# Mutating a minibinder against pyridoxamine 5-phosphate oxidase

Target sequence: MDAAEARAFLGSGARTAKVATASSTGKPLVAPVWFILDGDDLVFLTTATSAKGRHLHANPRAAAVVEDDSFPYAFVVARGSVTLDDEPPDRLGWATRIASRYVPDRADDFAARNDAPGETLVRLHLERIFGQAELAL

Starting binder: SRREEELAALYRSLLEKYRLPPGDEEKARQFYEIAVRNEREDDVDEDDFRMSLKLLRRFIERQAALSR

The target was pyridoxamine 5-phosphate oxidase from Actinomycetes, and the binder was a helical miniprotein of 68 residues. The site centered on a target helix bearing Arg54, His57 and Ala58, and on the neighboring loop around Thr49. Nearby on the target lay a polar stretch from Ser23 to Lys27, the acidic pair Asp86 and Glu87, and a loop carrying Pro117 and Gly118. The binder met this surface with its second and third helices and the loop between them.

All structures and binding effects described here came from computation, not experiment.

## Step 1: Leu66Arg

Leu66, near the end of the binder's third helix, only grazed target Glu87. With arginine there, predicted affinity increased, and the variant became the current lead. Arg66 formed a salt bridge with Glu87, so the gain probably came from giving that acid a positive partner.

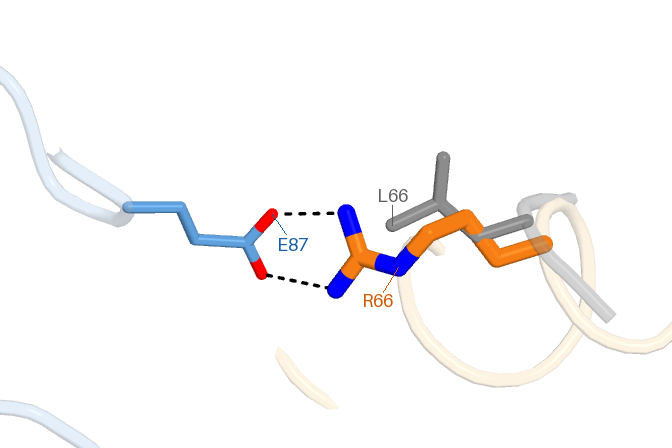
Leu66Arg beside Glu87, with the old side chain in gray, the new one in orange and the target in blue. In every panel, a dashed line is a polar contact in that particular model; the text goes by what most predictions agree on, which may be fewer bonds.

## Step 2: Asn38Tyr + Asp45Tyr + Arg62His

In the current lead, Asn38 hydrogen-bonded to target Thr49, Asp45 brushed target Lys27, and Arg62 paired with target Asp86. The triple mutant was expected to be a much weaker binder and was dropped.

Tyr38 lay against target Thr47, Thr49 and Ser50, Tyr45 against target Lys27, and His62 hydrogen-bonded to target Glu87. These contacts may have been a poor trade for the original hydrogen bond and salt bridge, though no single mutation could be blamed.

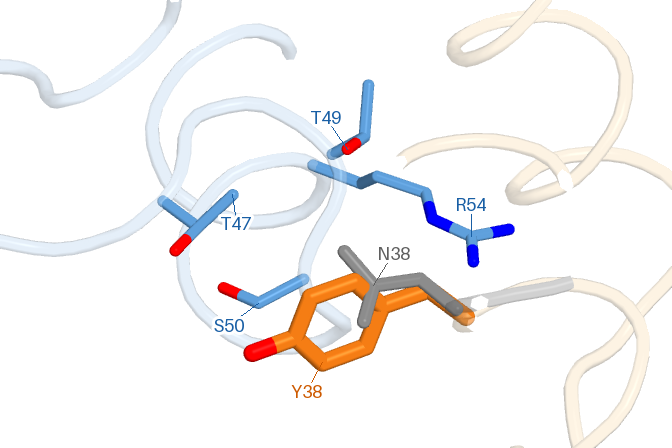
Asn38Tyr among target Thr47, Thr49, Ser50 and Arg54.

## Step 3: Glu39Leu + Asp42Glu + Arg58Glu

The binder's Glu39 and Asp42 both formed salt bridges with target Arg54, while its Arg58 engaged target His57 and Asp86. Predicted affinity decreased, leaving the lead unchanged.

Glu42 still reached Arg54, but Leu39 and Glu58 made no lasting contact. Reversing the charge near the acidic Asp86 was one plausible cost.

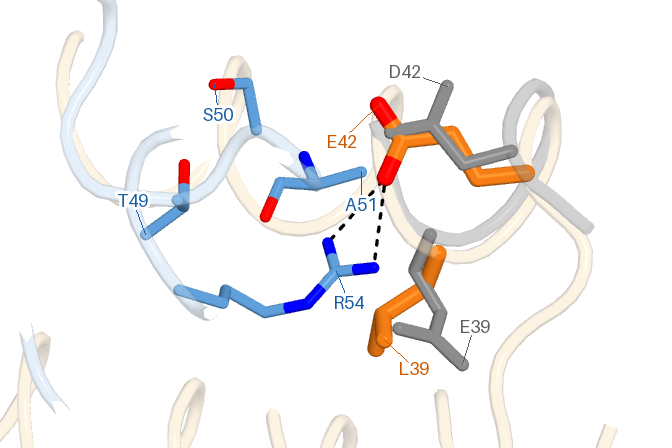
Asp42Glu and Glu39Leu near target Thr49, Ser50, Ala51 and Arg54.

## Step 4: Lys27Asp

The binder's own Lys27, in its second helix, rested against target Pro117. Predicted affinity decreased sharply with aspartate, so lysine stayed. The variant could not be placed reliably on the target, which left no contacts to explain the loss.

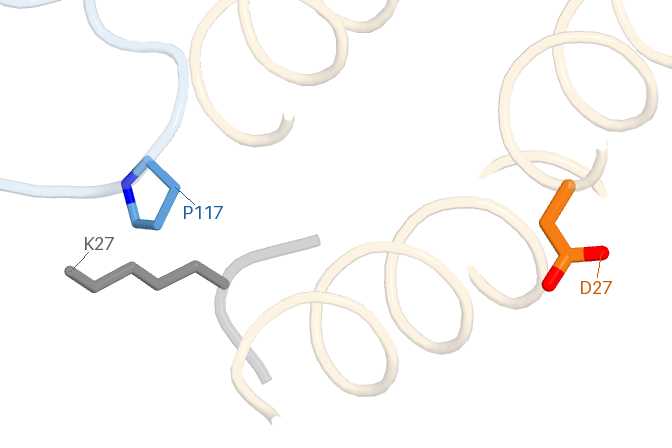
Lys27Asp near target Pro117, with the variant overlaid on the earlier design's pose.

## Step 5: Asp47Glu

Asp47, early in the third helix, lay just within reach of target Ser24 and Thr25. The glutamate variant was expected to be a weaker binder and was set aside.

The longer side chain hydrogen-bonded to target Ser23, Ser24 and Thr25. However, binder Asp48 lost a backbone hydrogen bond to target Arg54, and binder Leu55 lost contact with target Ala48. Those losses may have outweighed the new bonds.

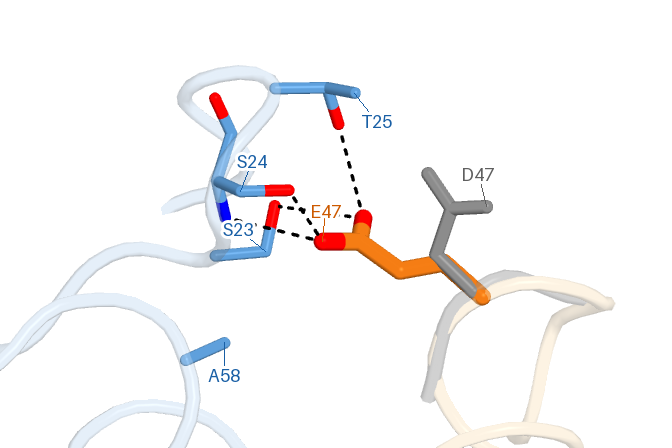
Asp47Glu with target Ser23, Ser24, Thr25 and Ala58.

## Step 6: Glu39Leu + Asp47Glu + Ser52Thr

Glu39 paired with target Arg54, Asp47 skimmed target Ser24 and Thr25, and Ser52 grazed target Thr49 and Arg54. Predicted affinity increased, and all three mutations joined Leu66Arg in the current lead.

Glu47 hydrogen-bonded to Ser24, while Leu39 had no steady partner and Thr52 remained marginal. Binder Asp42 let go of Arg54, and binder Asp48 gained salt bridges to target Lys27 and Arg54. Since Asp47Glu alone had been unfavorable, the benefit apparently required one or both companions, perhaps through this rearrangement of charge pairs.

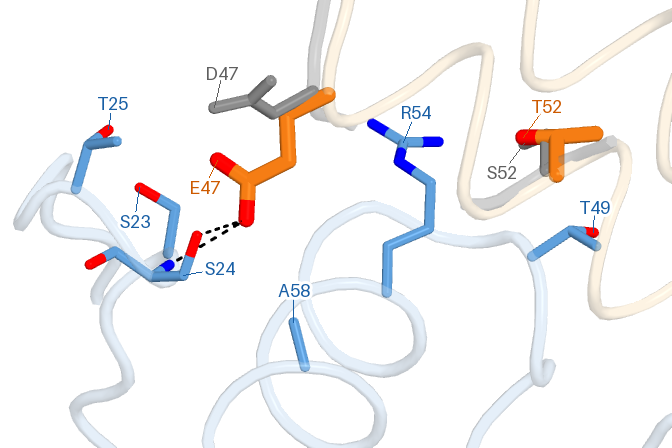
Asp47Glu and Ser52Thr with target Ser23, Ser24, Thr25, Thr49 and Arg54.

## Step 7: Ala8Lys + Phe31Tyr + Asp42Glu

Phe31, in the second helix, sat against target Thr49 and Gly118, whereas Ala8 and Asp42 had no stable target contact. This combination was expected to be a weaker binder and was not kept.

Lys8 stayed off the target and Tyr31 preserved the ring's contacts. Glu42 reached target Ser50, Ala51 and Arg54, but neighboring binder Asp43 lost its backbone hydrogen bond to target Lys27. A disturbed binder loop may have contributed.

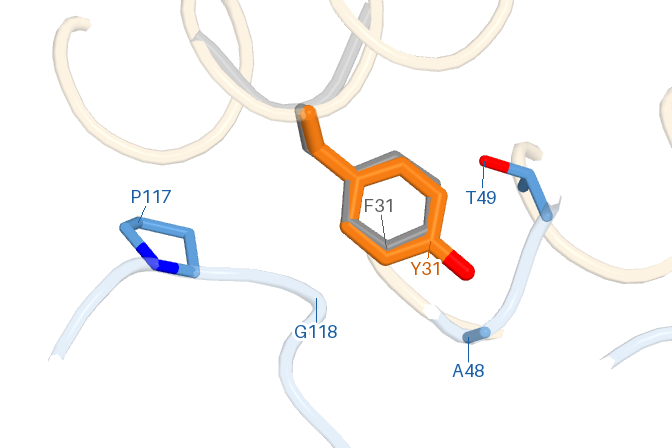
Phe31Tyr among target Ala48, Thr49, Pro117 and Gly118.

## Step 8: Lys27Asp

Binder Lys27 still leaned on target Pro117 in the current lead. This time, predicted affinity was essentially unchanged, and lysine was retained. Asp27 also touched Pro117, so that contact did not require a positive charge. The contacts did not explain the contrast with step 4.

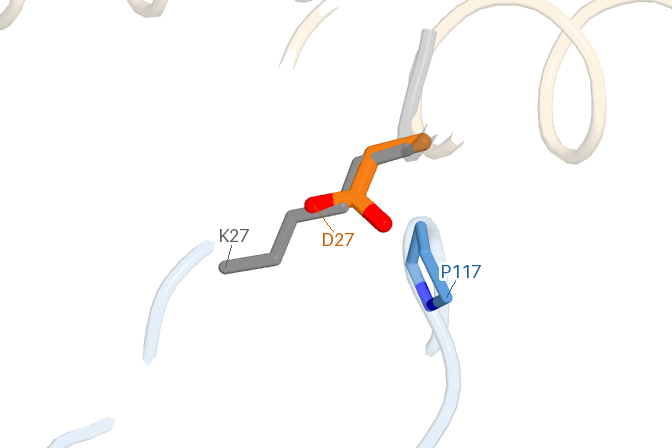
Lys27Asp beside target Pro117.

## Step 9: Asp42Glu

Asp42, in the binder's loop, had no steady partner on the target. When it alone became glutamate, predicted affinity decreased greatly, and the lead stood.

Glu42 gained a salt bridge to target Arg54, a hydrogen bond to the target's Ala51 backbone and contact with its Ser50. As in step 7, binder Asp43 lost its bond to target Lys27, and binder Arg62 came away from target Glu87. Reaching Arg54 from here may have shifted the binder unfavorably.

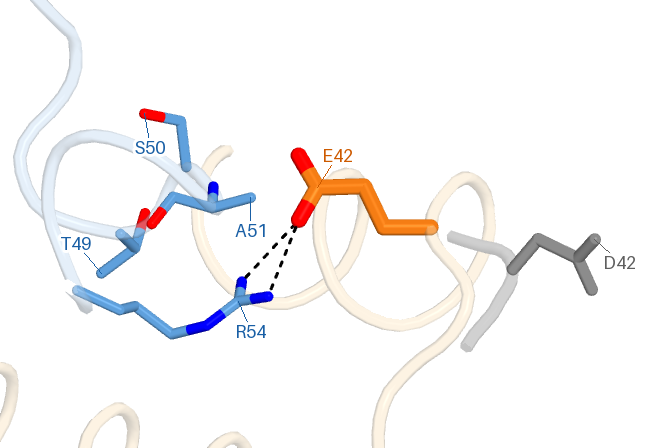
Asp42Glu with target Thr49, Ser50, Ala51 and Arg54.

## Step 10: Met51Asp

Met51, in the third helix, lay across target Arg54, His57 and Ala58. The aspartate variant was expected to be a weaker binder and was discarded.

Asp51 touched only Arg54, and binder Phe59 lost contact with target Pro117. A short, charged side chain probably could not cover the target helix as the long, nonpolar methionine had.

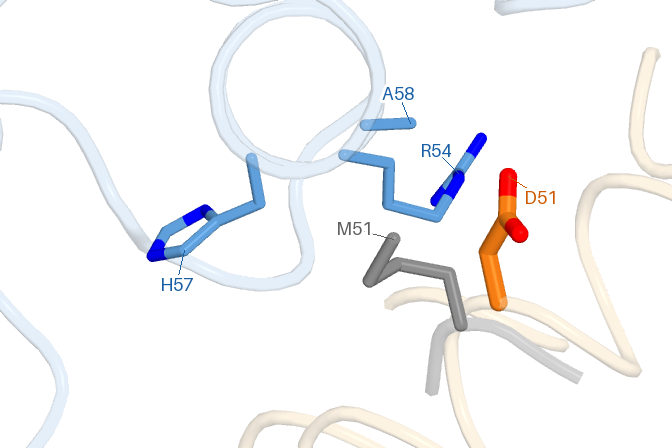
Met51Asp facing target Arg54, His57 and Ala58.

## Step 11: Leu10Tyr + Phe31Tyr + Arg66Lys

Leu10 had no lasting target contact, Phe31 touched target Thr49 and Gly118, and Arg66 paired with target Glu87. Predicted affinity held about level, so the lead did not change.

Tyr10 remained off the interface, Tyr31 kept the packing and Lys66 kept the salt bridge. Binder Arg62 and Gln63 also added polar contacts to Glu87. Preserving both the aromatic ring and the positive charge likely explained the tolerance.

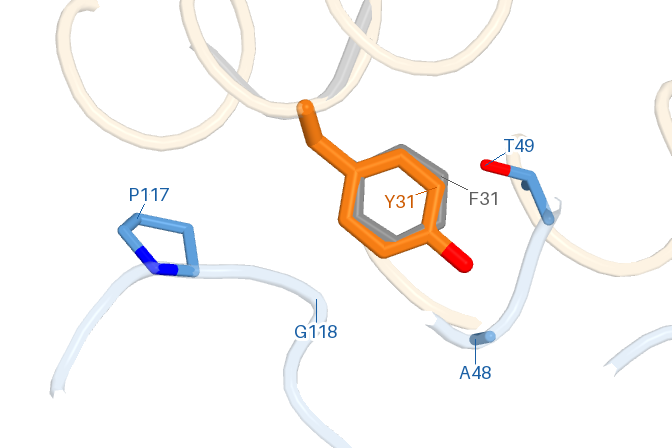
Phe31Tyr beside target Ala48, Thr49, Pro117 and Gly118.

## Step 12: Gln30Phe + Asp48Gln + Gln63Lys

Gln30 rested on target Pro117, Asp48 bridged target Lys27 and Arg54, and Gln63 brushed target Glu87. Predicted affinity decreased, and none of these mutations was kept.

Phe30 covered target Ala116 and Pro117, and Lys63 paired with Glu87. Neutral Gln48 hydrogen-bonded to Arg54 but gave up both salt bridges, a likely cost that was not tested separately.

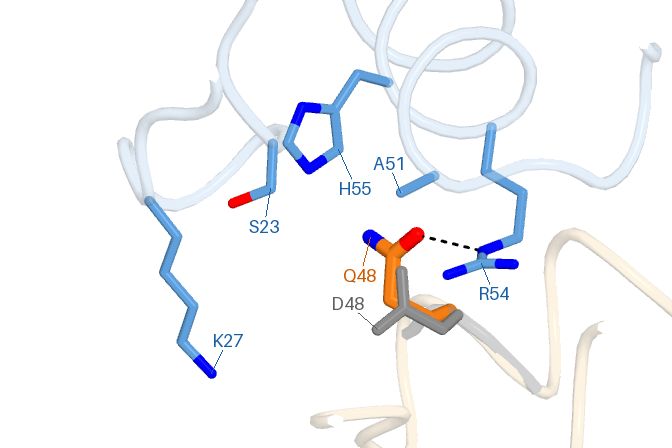
Asp48Gln among target Ser23, Lys27, Ala51, Arg54 and His55.

## Step 13: Asn38Asp + Asp43Pro + Met51Asp

Asn38 hydrogen-bonded to both the side chain and backbone of target Thr49, Asp43's backbone bonded to target Lys27, and Met51 covered the target helix. The result was expected to be a far weaker binder and was dropped.

Asp38 exchanged the Thr49 backbone bond for one to target Ser50, Pro43 made no steady contact, and Asp51 reached only target Arg54. The drop exceeded that for Met51Asp alone, suggesting further harm from at least one of the other mutations.

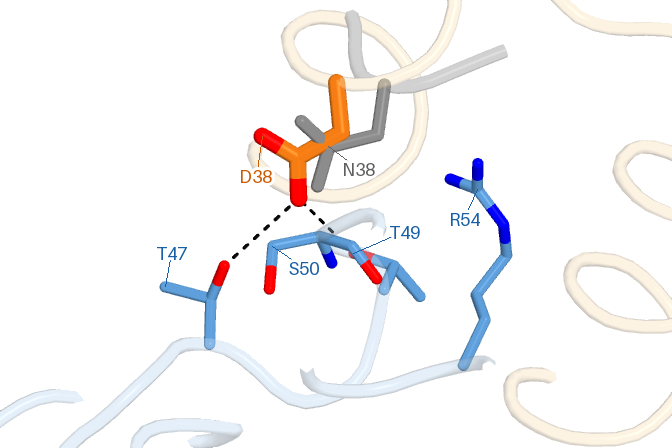
Asn38Asp with target Thr47, Thr49, Ser50 and Arg54.

## Step 14: Asn38Glu + Met51Gln + Leu55Val

Asn38 held target Thr49, Met51 spanned target Arg54, His57 and Ala58, and Leu55 touched both Thr49 and His57. Predicted affinity decreased steeply, and the lead was retained. No dependable binding geometry emerged, so the loss of central packing was only a possible explanation.

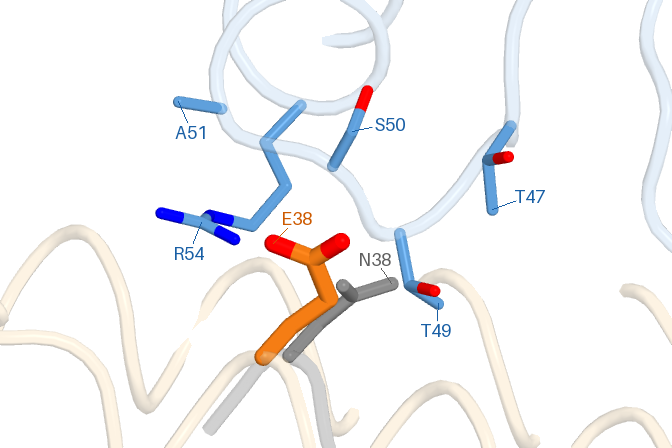
Asn38Glu with target Thr47, Thr49, Ser50, Ala51 and Arg54.

## Step 15: Arg58Tyr

Arg58, in the third helix, hydrogen-bonded to target His57 and formed a salt bridge with target Asp86. With tyrosine, the design was expected to be a weaker binder, so arginine stayed. Tyr58 merely grazed Asp86, and losing both polar interactions probably accounted for the decline.

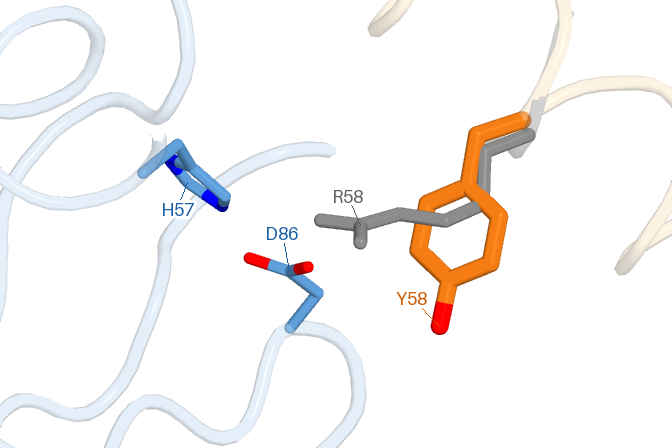
Arg58Tyr beside target His57 and Asp86.

## Step 16: Ala35His + Glu41Phe + Met51Asp

Ala35 sat against target Thr49, loop residue Glu41 had no steady target partner, and Met51 lay on the target helix. Predicted affinity decreased by a wide margin, and the variant was discarded.

Its position on the target was too uncertain to assign contacts. Met51Asp had already been unfavorable alone, and a bulky histidine might also have crowded Thr49.

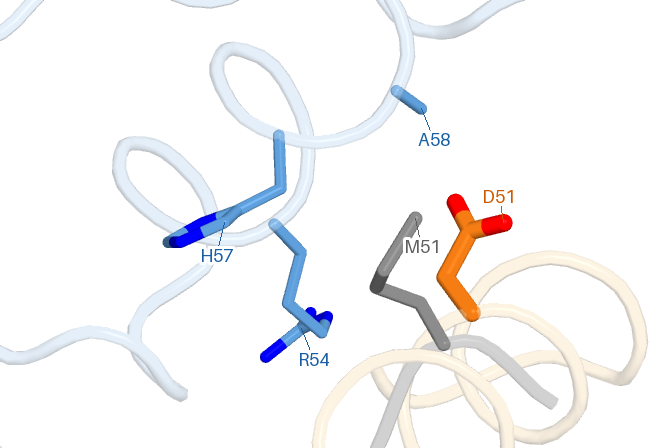
Met51Asp with target Arg54, His57 and Ala58.

## Step 17: Asp43Glu

Asp43 used its backbone to hydrogen-bond to target Lys27. Lengthening the side chain decreased predicted affinity, so aspartate remained.

Glu43 lost that bond and binder Arg62 slipped off target Glu87, although binder Asp42 regained its salt bridge to target Arg54. With charge unchanged, a shift in loop shape was a plausible cause.

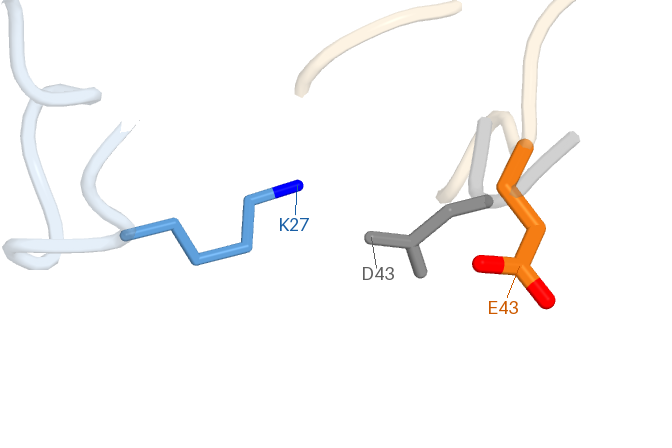
Asp43Glu near target Lys27.

## The final design: Glu39Leu + Asp47Glu + Ser52Thr + Leu66Arg

The best design was the lead established in step 6. It was expected to be a stronger binder than the starting design, and its interface was modelled with confidence.

Final sequence: SRREEELAALYRSLLEKYRLPPGDEEKARQFYEIAVRNLREDDVDEEDFRMTLKLLRRFIERQAARSR

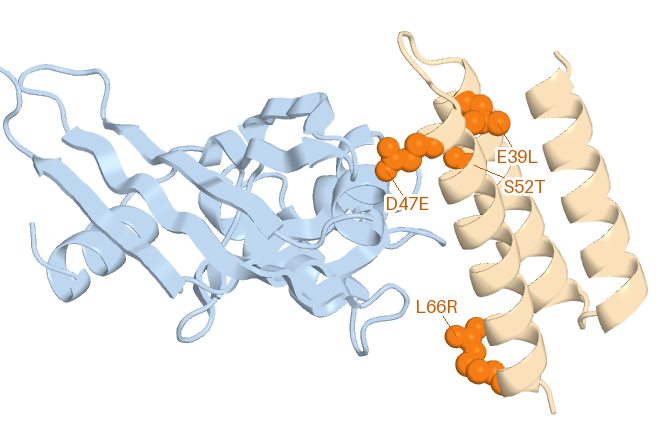
The final complex, with the target in pale blue, the binder in pale orange and the mutated side chains as orange spheres.

## What this target wants from a binder

At the center, the predictions favored nonpolar side chains: binder Met51 and Leu55 against the target helix, and Ala35 and an aromatic residue at position 31 against target Thr49. The best design also kept Phe59 on target Pro117 and the amide of Asn38 hydrogen-bonded to Thr49.

Around that center, they favored complementary charges. Binder Arg58, Arg62 and a positive residue at position 66 faced target Asp86 and Glu87. Binder Asp45 and Asp48 paired with target Lys27, and Asp48 also with target Arg54. Binder Glu47 reached target Ser24, but was favored only alongside Leu39 and Thr52.

The predictions argued against aspartate at binder position 51, removing the positive charge at 58, and lengthening the loop aspartates at 42 or 43. Replacing Asn38 or Asp48 also looked risky, although those changes were tried only in combinations. Several variants gained hydrogen bonds or salt bridges while losing predicted affinity, so each new contact had to be weighed against those it displaced.